# Editing a minibinder against a toluene tolerance protein

We begin with a 92-residue helical minibinder, modelled against a toluene tolerance protein from Desulfobacterales, or possibly one domain of it. Every structure and every effect on binding here comes from computational prediction, with nothing measured.

The target sequence: MLLGFSAVLAETRPPMQTVKERIDQIITVLNDPQYHAPAKKEAQRDKIWEIASPMFDFMEISRRTVGSNWEKFTEEEKERFTAIFTRFLGNSYIDKMQGEYHNEQIVYVKELVREPQALVQTRLVREGAGMPIDYRMKLEDGEWKIYDILVENGVSIVQNYRVQFQSILQKEPPSHLIKRLEDKLKA

The starting design: MSKEDAKDFIDYLIEKFDLDDDYKEFLKSLKDNDEFFSNFDDPDMSLKKFKRFVKFLKFVAKNHGINFDEKSAKKLIKELEKKLKKLEKELQ

Predicted complex (target, then binder):
């Protein structure tokens, strides 16, 4: 029978190897002189997005960010919110990478694995201790996916937006939150 | 340190700074967010948790909120950085 073959197929890359492979590719694109000219920055963004987006479970990020209010969303609203929030996050953070990356090194510090969850700890270093960036990951269908990022010694991006969305959803329906995100993208 | 200390700090920020209305409403609703404060009643509440709270307020103010931009919050950000430096010294 195929038990040995199934075990080989079920074995996944460690979470850190998954993160490192993608982040090293992103760094290569950030340093690539073909994107040096300002007119090429949109193409650079698209390439970075292509490399980065498979690392993430955006529906899970969206569910965790909305929190208990997720039950108030229709299925259509869940899809719309996930799509717009994904664009909002991508635009916000890729713009920061393009503007702020100045040949920092990524140090891959360690991973802490307790299946189906893991924490991958990194540091973005230029001249000193550096800035910690940690990835919370979950194993889904044989792949490790990111569902949260911790910056600045433990500030969760998911919690940052969850607190803000809870504030809005106390007074406004899901459609109004989606509209606010759409408007923020246009600004 | 306790959740009352964190709420008092929020009140201090609202009173000291002329914040725009959207950020004031966010801070006021944060004080009432039971989920956010659920871990502040832990008897092991430490300066580390309060430092994380202040880091969170700074993170939102630095253009990571959907409600306002960083230019309007320059003085607030400086005050939060000052507070973080004091907390770092106390943790050493």
């Amino acid at each position: 029978m195929l038990l040995g073959f199934s075990a080989v197929l079920a074995e996944t890359r460690p979470p850190m190897q998954t993160v490192k492979e993608r982040i090293d590719q992103i760094i290569t694109v950030l340093n690539d002189p073909q994107y040096h000219a300002p007119a090429k920055k949109e193409a650079q963004r698209d390439k970075i997005w292509e490399i980065a987006s498979p690392m993430f479970d955006f529906m899970e990020i969206s569910r965790r960010t909305v929190g208990s209010n997720w039950e108030k969303f229709t299925e259509e609203e869940k899809e719309r919110f996930t799509a717009i929030f994904t664009r909002f996050l991508g635009n916000s953070y890729i713009d920061k990478m393009q503007g702020e990356y100045h040949n920092e090194q990524i140090v891959y510090v360690k991973e802490l694995v307790r299946e189906p969850q893991a924490l991958v700890q990194t540091r973005l270093v230029r001249e000193g201790a550096g800035m910690p960036i940690d990835y919370r990951m979950k194993l889904e269908d044989g792949e490790w996916k990111i569902y949260d990022i911790l910056v600045e010694n433990g500030v969760s991006i998911v919690q940052n937006y969850r607190v803000q969305f809870q504030s809005i959803l106390q007074k406004e329906p899901p459609s109004h939150l989606i509209k606010r995100l759409e408007d923020k993208l246009k600004a | 340190m306790s959740k009352e200390d964190a709420k008092d700090f929020i009140d201090y920020l609202i009173e000291k700074f002329d914040l725009d209305d959207d950020y004031k409403e966010f801070l006021k609703s944060l004080k009432d967010n039971d989920e956010f404060f659920s871990n502040f009643d832990d008897p092991d509440m430490s300066l580390k948790k309060f430092k994380r709270f202040v880091k969170f307020l700074k993170f939102v103010a630095k253009n990571h909120g959907i409600n306002f931009d960083e230019k309007s919050a320059k003085k607030l950000i400086k005050e939060l950085e000052k507070k973080l430096k004091k907390l770092e010294k106390e943790l050493q």

The binder sits against a mostly helical stretch near the target's C-terminus. Binder F26, L30, F36 and F56 gather around target V163, while binder F59 reaches target V151 and V155. A binder loop lays H64 against target Y93 and K96, and I66 against a hydrophobic patch that includes target F88, F165 and I168. Binder E25 and E35 form salt bridges with target K171 and R162, respectively.

We compare each design with the parent sequence, meaning the best one so far.

## F56H

With F56H, in the binder's fourth helix, the design comes out far behind in the prediction. The phenylalanine lies against target N160 and V163; with histidine, no reliable pose emerges. A smaller, more polar ring is probably a poor cover for the valine.

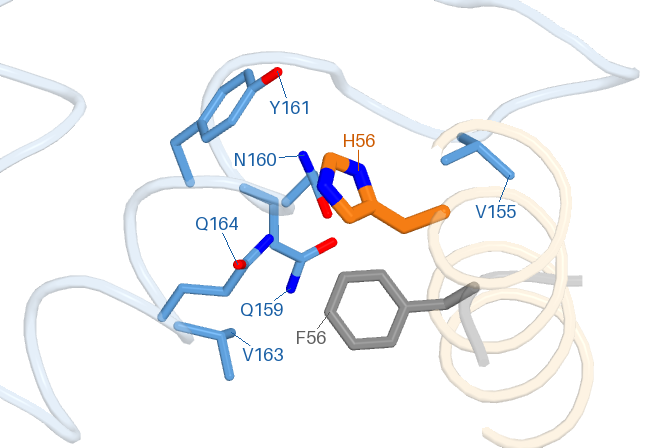
F56H overlaid on the parent's pose near target N160 and V163, with the old side chain gray, the new one orange and target residues blue. These views use one predicted model apiece and draw its polar contacts as dashes; the text goes by what most predictions agree on, which may be fewer bonds.

## H64T

The predicted effect of the loop edit H64T is positive. Histidine rests on target Y93 and K96, with backbone hydrogen bonds to N160 and Q164, whereas threonine only grazes Q164. Contacts shift elsewhere: binder F56 gains target Q159, V60 gains Q164, F36 loses V163, and S29 moves its hydrogen bond from S167 to Q170. The smaller residue may let the binder settle differently, though the contacts give no clear reason for the gain. H64T joins the parent sequence.

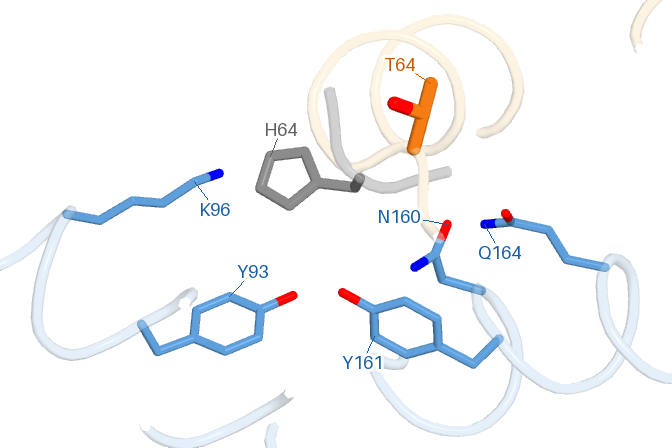
H64T beside target Y93, K96, N160 and Q164.

## E35A

E35A, in the loop before helix 3, comes out behind in the prediction. Glutamate pairs with target R162 and hydrogen-bonds to Q166. Alanine holds no lasting contact, and binder S29 also lets go of target S167 and Q170. The missing carboxylate is the likely cost.

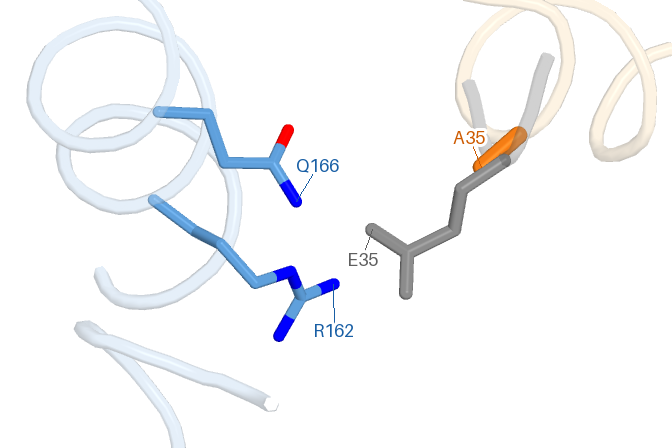
E35A with target R162 and Q166.

## V60L

For V60L, in helix 4, the predicted effect is negative. Valine touches target Q164, and leucine extends to N160 and V163 as well. But binder F68 loses Q164, and the contacts of helix 2 rearrange. Perhaps the longer side chain nudges its neighbours out of place, so touching more of the target need not mean fitting better.

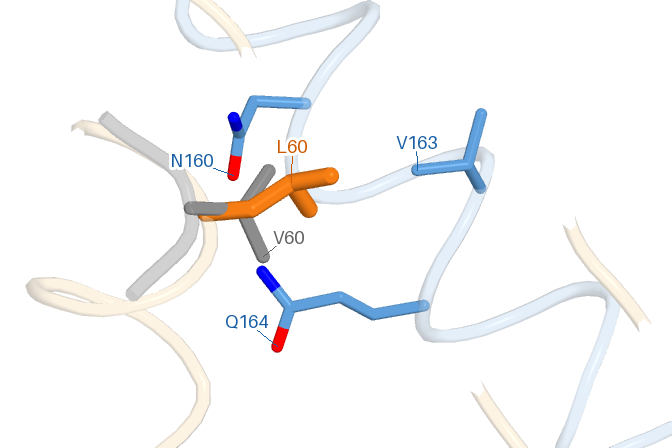
V60L against target N160, V163 and Q164.

## E25D

E25D leaves the prediction essentially level. At this position in helix 2, aspartate forms the same salt bridge with target K171 as glutamate does. The flexible lysine can presumably accommodate a shorter partner. The parent sequence keeps E25.

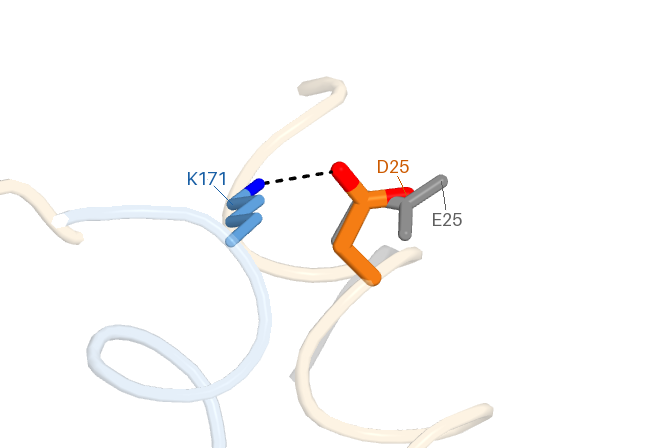
E25D next to target K171.

## E35R

Now E35R, whose predicted effect is strongly negative. The glutamate's links to target R162 and Q166 give way to a complex that cannot be placed with confidence. Arginine would set one positive charge against another, which plausibly explains why it fares worse than alanine.

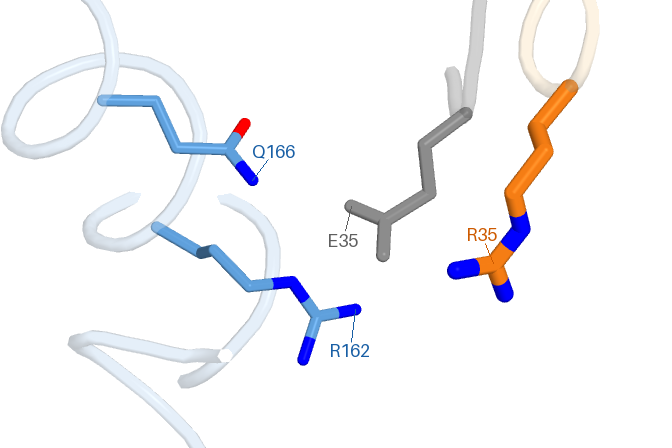
E35R superimposed on the parent's pose, with target R162 and Q166.

## E35D/F68Y

Together, the loop edits E35D/F68Y come out behind in the prediction. In the parent sequence, E35 engages target R162 and Q166, and F68 leans on Q164; the new design has no dependable pose. Aspartate may be too short, or tyrosine's hydroxyl may be awkward to accommodate. We cannot tell which edit is responsible.

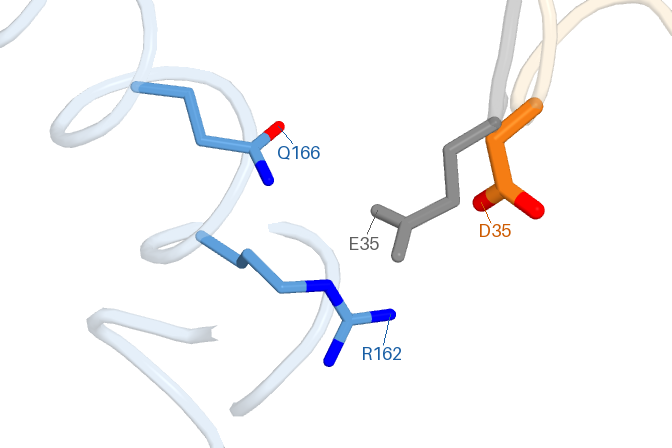
The E35D edit with target R162 and Q166.

## D22L/E25D

D22L/E25D, both in helix 2, puts the design far behind in the prediction. The original acids pair with target R180 and K171, respectively, and after the edits the pose is uncertain. Since E25D alone makes little difference, suspicion falls on D22L, which offers the arginine a hydrocarbon in place of a countercharge.

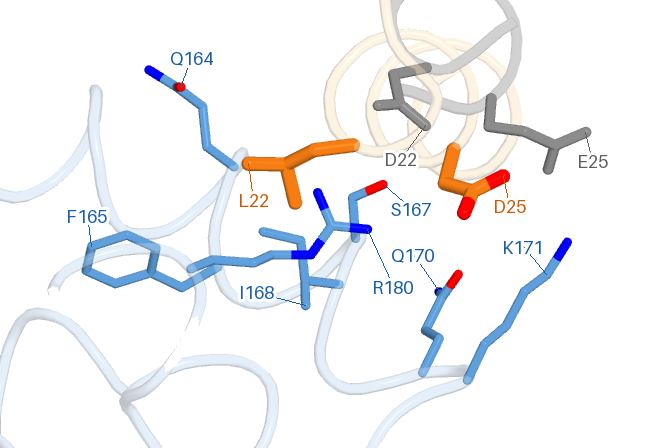
D22L/E25D overlaid on the parent's pose, near target K171 and R180.

## L30Q

The prediction places L30Q far behind. This helix 2 leucine presses against target V163, and glutamine yields no trustworthy pose. Its amide needs hydrogen-bond partners that a valine side chain cannot supply, so we may again be seeing the cost of polarity around V163.

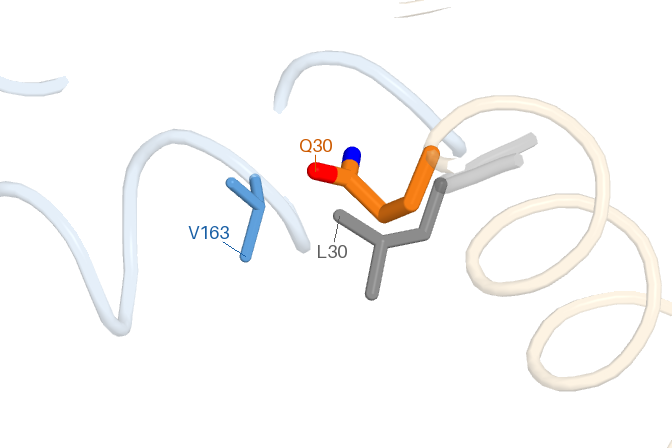
L30Q laid onto the parent's pose beside target V163.

## E25R

Reversing a charge with E25R has a roughly neutral predicted effect. The salt bridge to target K171 goes, but arginine lies along that lysine and pairs with target E172, while also coming near the positive R180. With both charges on offer here, gains and losses may cancel. Again, E25 stays.

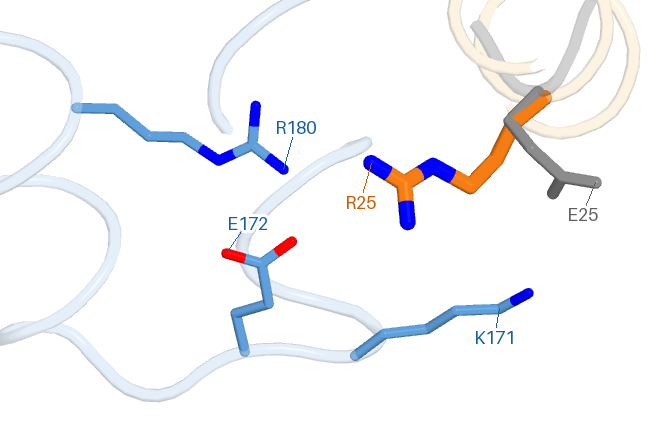
E25R among target K171, E172 and R180.

## F59T

F59T, in helix 4, falls behind in the prediction. Phenylalanine spans target V151, V155 and N160; threonine keeps V155 and N160 but misses V151. Binder F56 and V60 make new contacts with N160, without making up the difference. A small, partly polar side chain probably covers this surface less well.

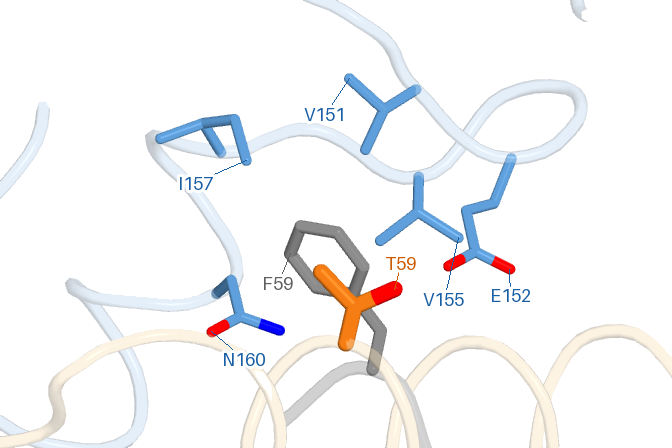
F59T near target V151, V155 and N160.

## F26A

With F26A, the predicted effect is large and negative. The ring projects from helix 2 onto target V163 and Q164, and without it the binder finds no convincing placement. Alanine would leave a gap in the hydrophobic cluster, which might also weaken the binder's own packing.

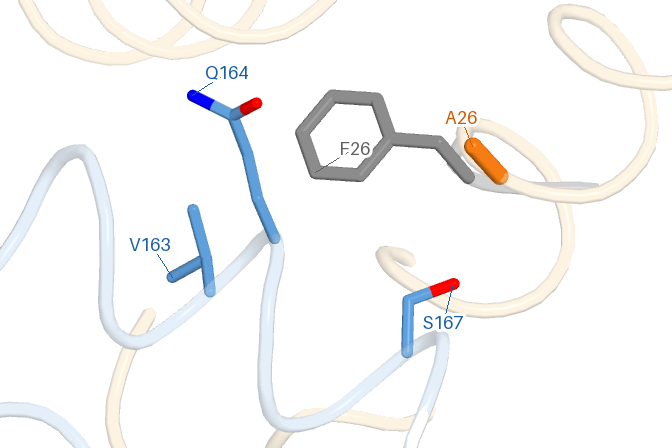
F26A superimposed on the parent's pose, with target V163, Q164 and S167.

## D22E

D22E comes out ahead in the prediction. Glutamate keeps aspartate's salt bridge to target R180, despite approaching the like-charged E172, and binder F36 regains its contact with target V163. The extra methylene may let the charges pair with less strain on the pose. We carry D22E forward alongside H64T.

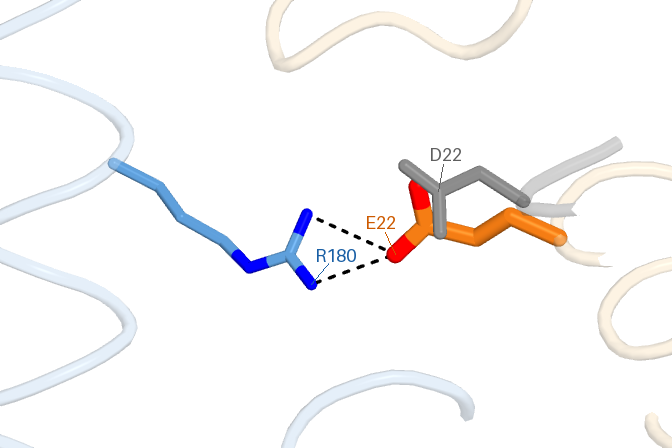
D22E with target R180.

## F36Y

Adding a hydroxyl through F36Y has a strongly negative predicted effect. In helix 3, the phenylalanine sits on target Q159 and V163; with tyrosine, the model settles on no reliable arrangement. The hydroxyl may lack either room or a hydrogen-bond partner.

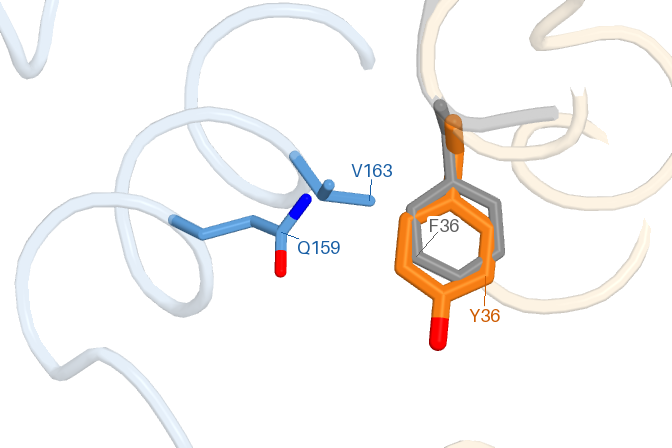
F36Y near target Q159 and V163.

## S29D/G65I

S29D/G65I comes out far ahead in the prediction. In helix 2, serine touches target S167 and hydrogen-bonds to Q170. Aspartate instead hydrogen-bonds to S167 and forms a salt bridge with K171.

In the loop, glycine only skims the target. Isoleucine nestles against target F88, F165, I168, L181 and K184, with a backbone hydrogen bond to Q164. Its binder neighbours T64 and I66 also gain contacts with Q164. An acid beside a lysine and a branched hydrocarbon in a greasy patch both make chemical sense, but neither edit is tested alone, so the credit belongs to the pair. Both enter the parent sequence.

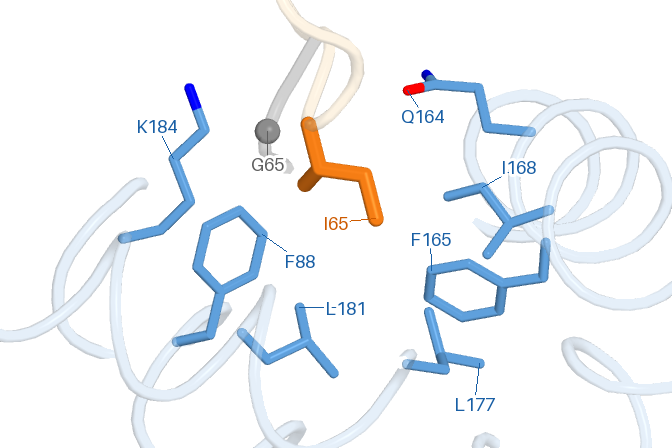
G65I with target F88, Q164, F165, I168, L181 and K184.

## F36T

For F36T, the predicted effect is negative. Threonine gives up the ring's contacts with target Q159 and V163 and makes no stable ones of its own, although binder F26 picks up target S167. Threonine seems too short to reach, and taken with the tyrosine result, this suggests a site sensitive to both size and polarity.

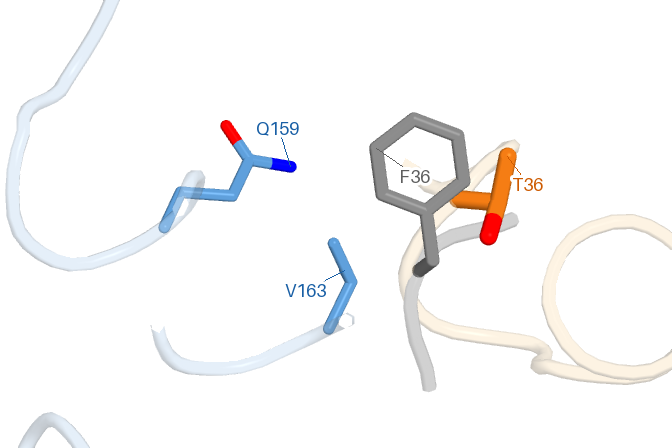
F36T alongside target Q159 and V163.

## F59L

F59L comes out about even in the prediction. Leucine retains target N160 but loses V151 and V155. Binder F56 takes up V155 and K55 touches target E152, while binder N63 loses its backbone hydrogen bonds to N160 and Q164. Since leucine also misses V151, that contact alone is unlikely to explain threonine's setback. Hydrophobic bulk may matter more, though the two edits have different parents. F59 stays.

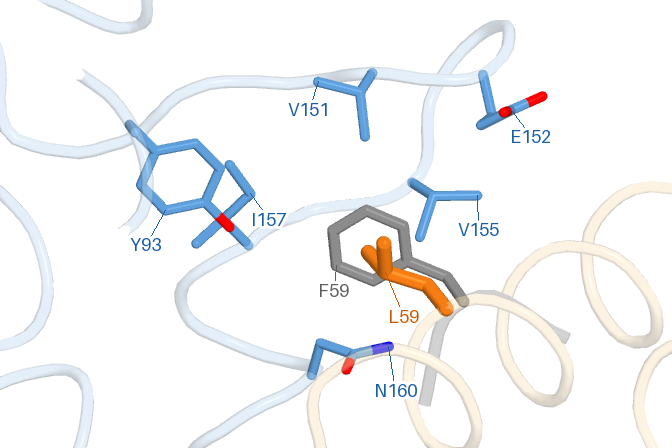
F59L near target V151, E152, V155 and N160.

## What this target wants

The best design overall carries D22E/S29D/H64T/G65I. It comes out far ahead of the starting design in the prediction, with a confidently modelled interface.

Its sequence: MSKEDAKDFIDYLIEKFDLDDEYKEFLKDLKDNDEFFSNFDDPDMSLKKFKRFVKFLKFVAKNTIINFDEKSAKKLIKELEKKLKKLEKELQ

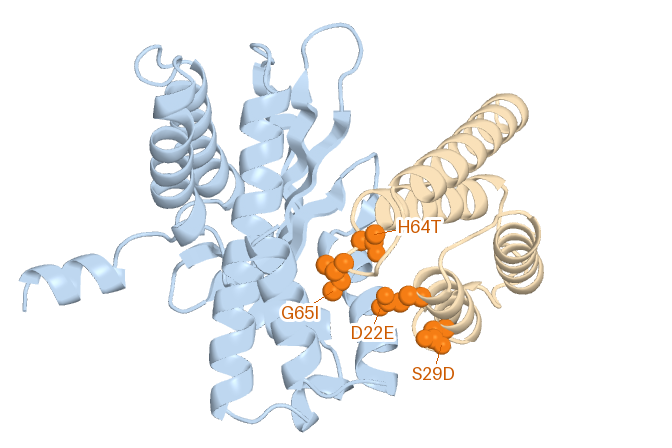
The final complex, with the target pale blue, the binder pale orange and side chains that differ from the start as orange spheres.

The predictions favor a close-fitting hydrophobic cluster around target V163, built from binder F26, L30, F36 and F56. Every smaller or more polar replacement tried there falls behind, even tyrosine for phenylalanine. Nearby, binder position 60 prefers valine to leucine, and position 59 accepts phenylalanine or leucine more readily than threonine.

Around that cluster, they favor acids facing the target's positive charges: glutamate at binder position 35 for R162, and at 22 for R180. Removing or reversing the charge at 35 is best avoided, as is, probably, leucine at 22. Position 25 is more forgiving, accepting glutamate, aspartate or arginine.

Finally, they favor threonine over histidine at binder position 64, and the combination of aspartate at 29, facing target S167 and K171, with isoleucine at 65, filling the patch around target F88, F165 and I168.